# Substitutions in a minibinder against a YokE-like PH domain

The target was a YokE-like PH domain-containing protein from Bacillales.

Target sequence: MNELQVFSELHKFLNSLGPMEFTLAPKSLTLGYKPIRFAGRRQKFATLYGEKRYNCLILHVDQGNQESKKGKMTQKEIQQLLHFDIQEIRGFTLKKNEVYIPFEVIDTKEKIEDLKDFVQEQYMIFIKR

Starting binder sequence: FSEEDVETVRVVEDIEEDGVRITVDFIPPASQVDTPAKRAEVRRQLRIKLIALLPYPDKNGGMTIEEAAAELGIEILDVKIHN

Folding the sequences together gives this model.
């Protein structure tokens, strides 16, 4: 799959998870996704970066806690699931409350379906809070 | 139909995404489109905006596709939907 196909598939999938609002930041080509809540303040669940330098999905875990143990554990889980090492690919340190998934590792139908299942699980955890 | 190798950077193109074909006119400042690589980048950015906005016109946080194209200096000439 190419990066635009991954972007399109994930955008459609994120909108299918449940009641969802998204906002495009046109200069950075960034989509932020917020589940719609009936009575509470909406928090961002996911970010898609379409800018060529980034080309990734970010899941927001434990927002406001940059030293999140939960986020670090979740990043290890997705790296095992999709068989990549973010430090080998990108060579930088991630925020511990963000899960970083480069589009380049999602190169098969099996991997994008595995990612969708993972994201759906994280969404269910996110909205139960 | 846009013509070719004219030194002007005005180009008319068809972009197809998700069963929708859009005919656009590239009118960005010449410095933004004066090489094939710069034109490819503008086209890529438009495709991302189309992917984001076309399927979900009511969910986009208030930005229209025309507004998104205008930020790139692109005029949308025609939109055809193939369902």

All structures were predicted, and every statement about binding was inferred from them rather than measured.

## The binder loop beside target F22

The first candidate carried N60E, at a binder loop asparagine that rested against target F22. The substitution was predicted to destabilize the complex, so the starting design remained the parent sequence. The candidate could not be placed reliably on the target. A negative charge may be costly beside an aromatic ring that offers it no partner.

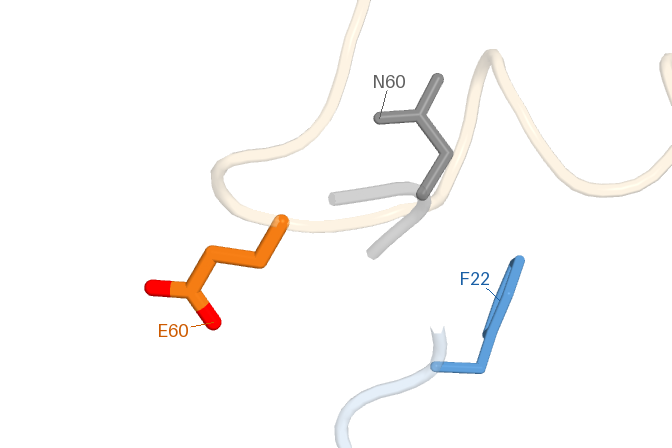
Binder N60E laid onto the earlier pose beside target F22, with the old side chain gray, the new one orange and the target residue blue. Only one of the repeated predictions is pictured each time, with dashes for its possible hydrogen bonds; the text goes by what most predictions agree on, which may be fewer bonds.

In the same loop, Y56Q replaced a tyrosine that lay against target H11, N15 and F22. Computed binding went down sharply. No dependable pose emerged, but glutamine presumably could not supply the broad, flat surface of the ring.

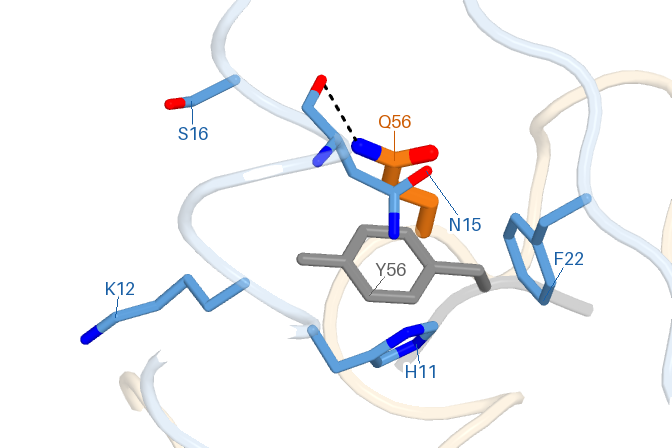
Binder Y56Q with target H11, K12, N15, S16 and F22.

Y56H exchanged that tyrosine, with its contacts to target H11, N15 and F22, for a different aromatic residue. This was expected to hurt considerably, and the parent sequence kept Y56. The binding mode was again uncertain. Histidine's smaller, more polar ring may have covered the patch too poorly.

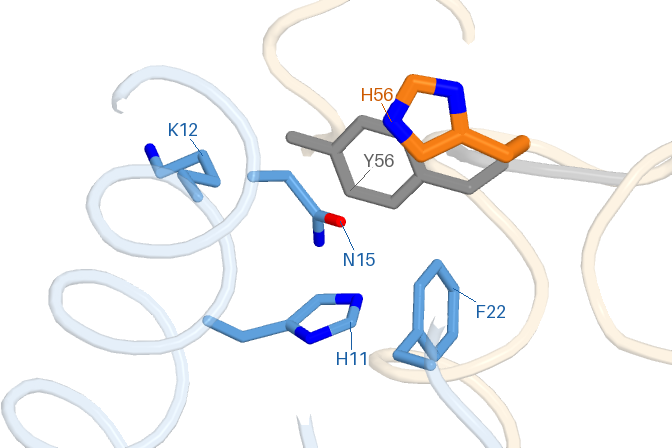
Binder Y56H with target H11, K12, N15 and F22.

## The first binder helix, facing target L4 and H11

A52Q altered an alanine in the binder's first helix that touched target L31 and hydrogen-bonded through its backbone to target H11. It was predicted to destabilize the complex greatly and was dropped. With no trustworthy pose, the new contacts were unknown, although a longer side chain could plausibly hold the helix away from the target.

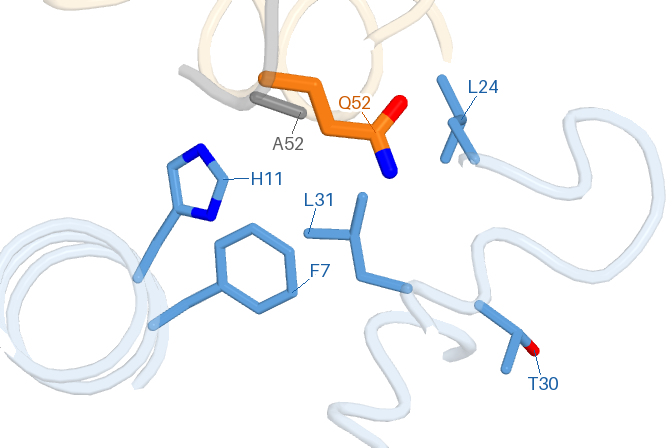
Binder A52Q laid onto the earlier pose, among target F7, H11, L24, T30 and L31.

A52N put a shorter amide in place of the same alanine next to target H11 and L31. Computed binding fell steeply, and alanine stayed. This candidate also lacked a well-defined placement, suggesting that even asparagine was too large or too polar for the site.

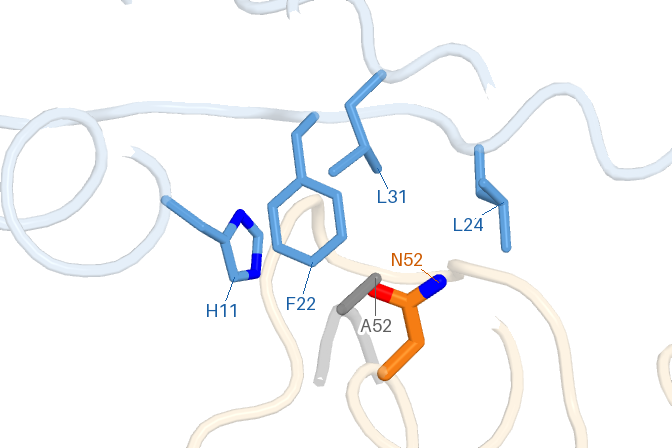
Binder A52N laid onto the earlier pose, among target H11, F22, L24 and L31.

Earlier in that helix, R47T replaced an arginine that only grazed target L4. It was predicted to stabilize the complex strongly, and this candidate became the parent sequence. Threonine made equally little contact with target L4, but the surrounding interface shifted. Binder E41 gained a salt bridge to target K52, binder E17 met target L4, and binder D18 came near the similarly charged target E9. Binder I48 and I51 lost their contacts with target G50 and F7, respectively. The threonine's own contacts did not explain the gain, though removing a long, charged side chain may have let the helix settle better.

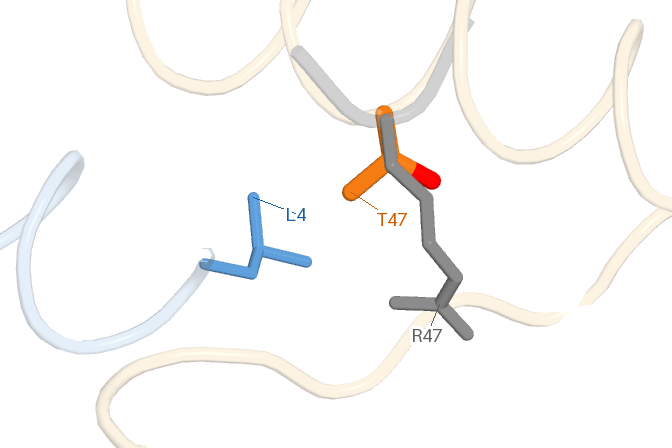
Binder R47T beside target L4.

With T47 in place, A52Q was applied to the alanine that still met target L31 and bonded through its backbone to target H11. The substitution was expected to hurt badly and was not kept. Once more the pose was unreliable, consistent with a shortage of room that R47T had not relieved.

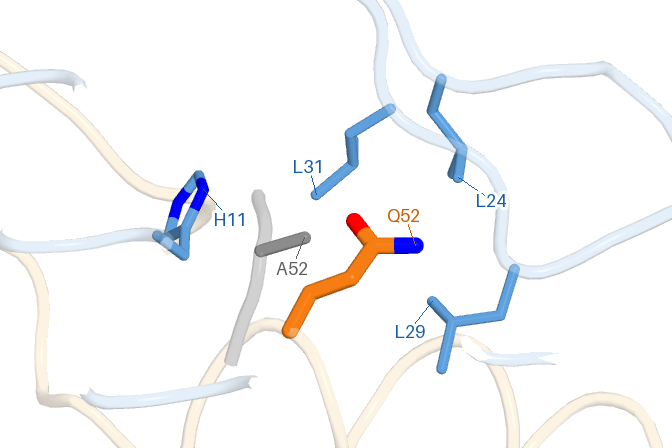
Binder A52Q with target H11, L24, L29 and L31.

## The rim near target E9 and P26

D18T changed a binder loop aspartate that, in this parent sequence, sat near the negative charge of target E9. Computed binding went down, so D18 was retained. Threonine found no lasting partner on the target, while binder I51 regained target F7 and binder L53 lost target F22. Relieving the apparent repulsion was not enough. The aspartate had formed a salt bridge with target K12 in the starting design, and losing that option may have mattered more.

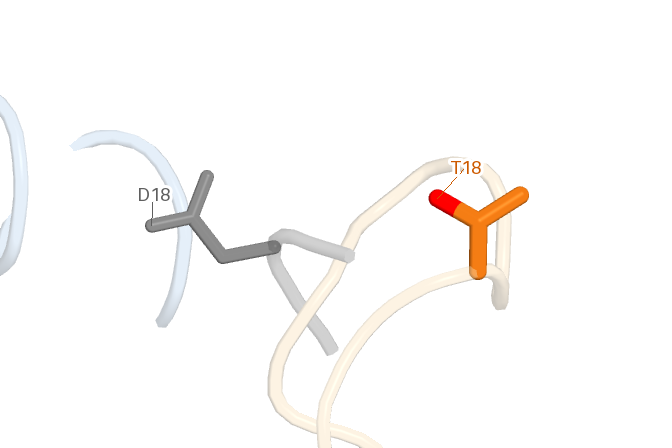
Binder D18T, with the old binder laid onto the new pose and no target residue close enough to draw.

In the binder's second helix, L72N replaced a leucine that had no consistent contact with the target. The change was expected to help, and it joined R47T in the parent sequence. The asparagine brushed target P26 and K27. Binder R44, I48 and I51 picked up contacts with target L4, G50 and F7, respectively, and binder D18 was no longer close to target E9. Binder E17 lost its packing against target L4, and binder K49 lost a hydrogen bond to the backbone of target P26. A polar residue may suit this edge better than leucine, although the benefit could also have come from the adjusted fit of the first helix.

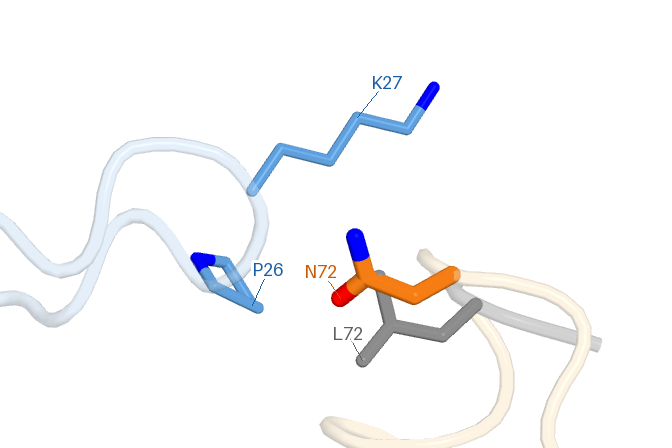
Binder L72N beside target P26 and K27.

## The central patch around target F7 and H11

A52H introduced a ring where the binder's alanine lay against target L31, its backbone bonded to target H11. A large destabilization was predicted, and the parent sequence stood. The complex had no convincing arrangement. As with the amides, excess bulk was the likely cause.

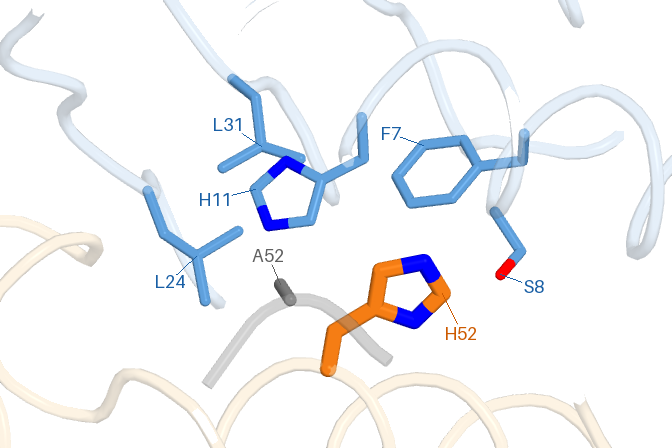
Binder A52H laid onto the earlier pose, among target F7, S8, H11, L24 and L31.

Y56H was next made alongside T47 and N72, at the tyrosine still covering target H11, N15 and F22. Computed binding went down, though less steeply than when the starting design received this substitution, and tyrosine was kept. This time histidine reached the same target residues. The rest of the interface may now have held the binder in place, while the smaller ring still buried less surface.

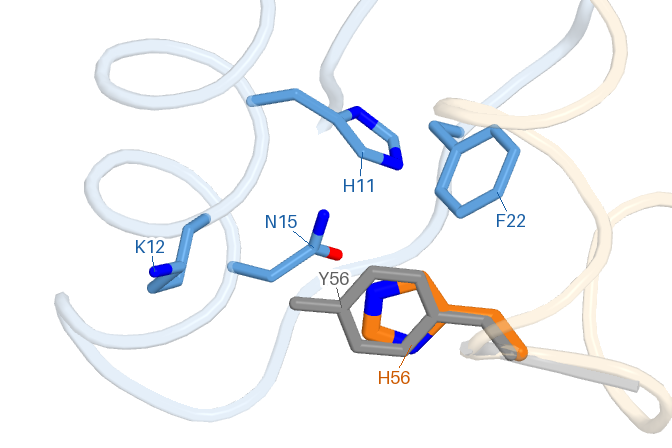
Binder Y56H with target H11, K12, N15 and F22.

I51K placed a lysine in the first helix, where isoleucine had nestled against target F7 and S8. It was expected to hurt severely and was set aside. The binder's position could not be established. The substitution probably removed useful hydrophobic packing and brought a charge up against the ring of target F7.

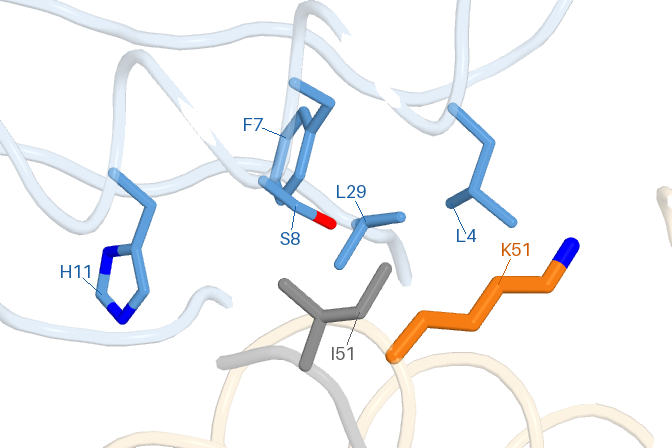
Binder I51K with target L4, F7, S8, H11 and L29.

A52I swapped the alanine adjoining target H11 and L31 for a branched, nonpolar residue. Computed binding dropped a long way, leaving the parent sequence unchanged. Isoleucine lay against target L4, F7, S8 and H11, without the alanine's backbone hydrogen bond or its contact with target L31. Binder T47 gained target L4, but binder R44, I48 and K49 lost target L4, G50 and P26, respectively. Since polar and nonpolar replacements all fared poorly, size seemed to be the main constraint at position 52.

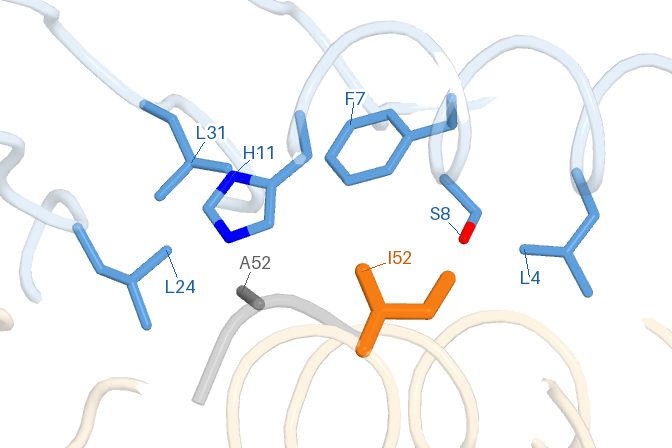
Binder A52I with target L4, F7, S8, H11, L24 and L31.

## The surface at target P26 and L29

K49T shortened a lysine in the first helix that ran along target P26 and L29. Computed binding was essentially unchanged, and the parent sequence kept K49. Threonine only skimmed target L29. Meanwhile, binder R44 formed a hydrogen bond to target N55, binder N72 formed one to the backbone of target P26, and binder T47 settled against target L4. These gains may have offset the lost packing, or the lysine may have contributed little.

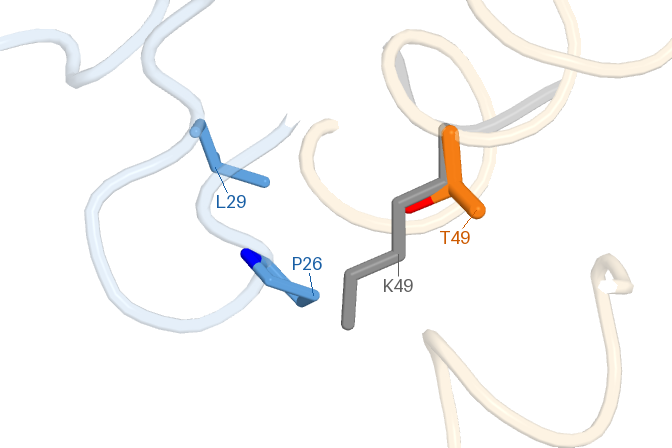
Binder K49T beside target P26 and L29.

## Along the target helix from L4 to K12

On the binder's first strand, E17I replaced a glutamate in light contact with target L4, Q5 and S8. It was predicted to stabilize the complex and was carried into the parent sequence. Isoleucine made only a glancing contact with target S8, while binder T47 now pressed against target L4. Direct contact explained little here. A β-branched residue may have supported the strand, or removing a charge near target L4 may have eased packing.

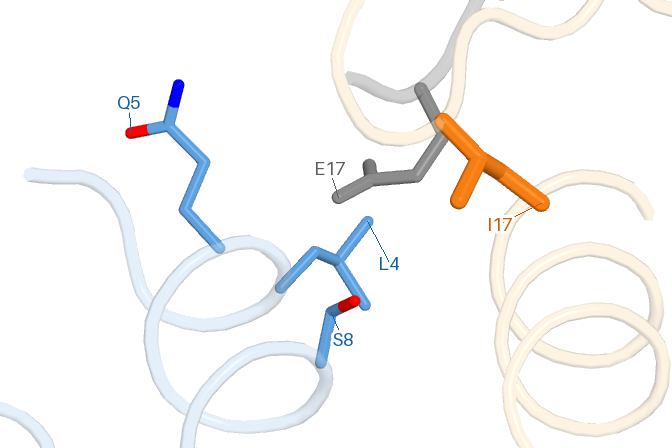
Binder E17I with target L4, Q5 and S8.

D18E lengthened the neighboring aspartate, which by now had a hydrogen bond to target S8 and a salt bridge to target K12. It was expected neither to help nor to hurt, and it was not adopted. Glutamate preserved both interactions, suggesting that the carboxylate mattered more than the length of the side chain.

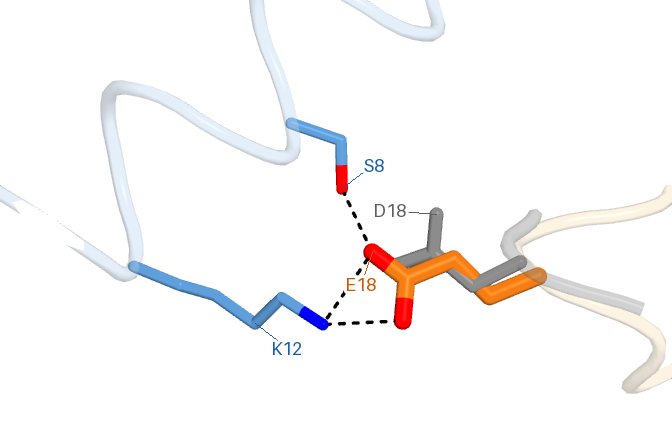
Binder D18E with target S8 and K12.

T47Y put an aromatic ring in place of the threonine resting on target L4. Computed binding went down, and T47 remained. Tyrosine also met target L4, but binder D18 lost its hydrogen bond to target S8. Like the original arginine, tyrosine may have been too bulky for the best fit against this helix.

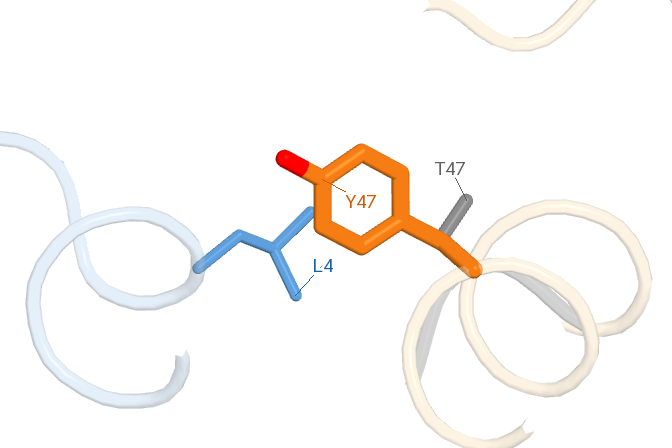
Binder T47Y beside target L4.

## The whole interface

The best design combined R47T, L72N and E17I, and its complex was predicted to be much more stable than that of the starting design.

Final binder sequence: FSEEDVETVRVVEDIEIDGVRITVDFIPPASQVDTPAKRAEVRRQLTIKLIALLPYPDKNGGMTIEEAAAENGIEILDVKIHN

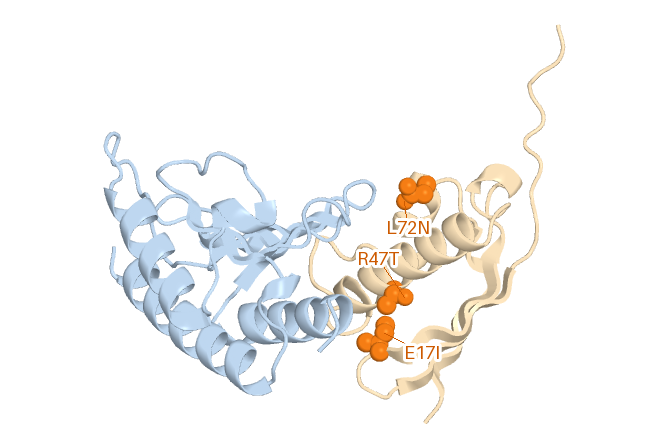
The final complex, with the target pale blue, the binder pale orange and the side chains that differ from the start shown as orange spheres.

The predictions favored a binder whose first helix fitted closely against the target's hydrophobic surface. Binder I48, I51, A52 and L53 together covered target L4, F7, L24, L29 and L31, although positions 48 and 53 were never varied. Position 52 called for the small alanine, and position 51 for a hydrophobic side chain rather than lysine. In the following loop, tyrosine was preferred at position 56 against target H11, N15 and F22. Neutral asparagine was preferred to glutamate at position 60, where it hydrogen-bonded to the backbone of target L24 in the final model.

Around that core, the predictions favored compact threonine at binder position 47, isoleucine over glutamate at 17, and asparagine over leucine at 72. Either acidic residue served at 18, within reach of target S8 and K12, and position 49 accepted lysine or threonine. The changes they disfavored were added bulk at 52 or 47, a positive charge at 51, a negative charge at 60, a smaller, more polar residue at 56, and loss of the carboxylate at 18.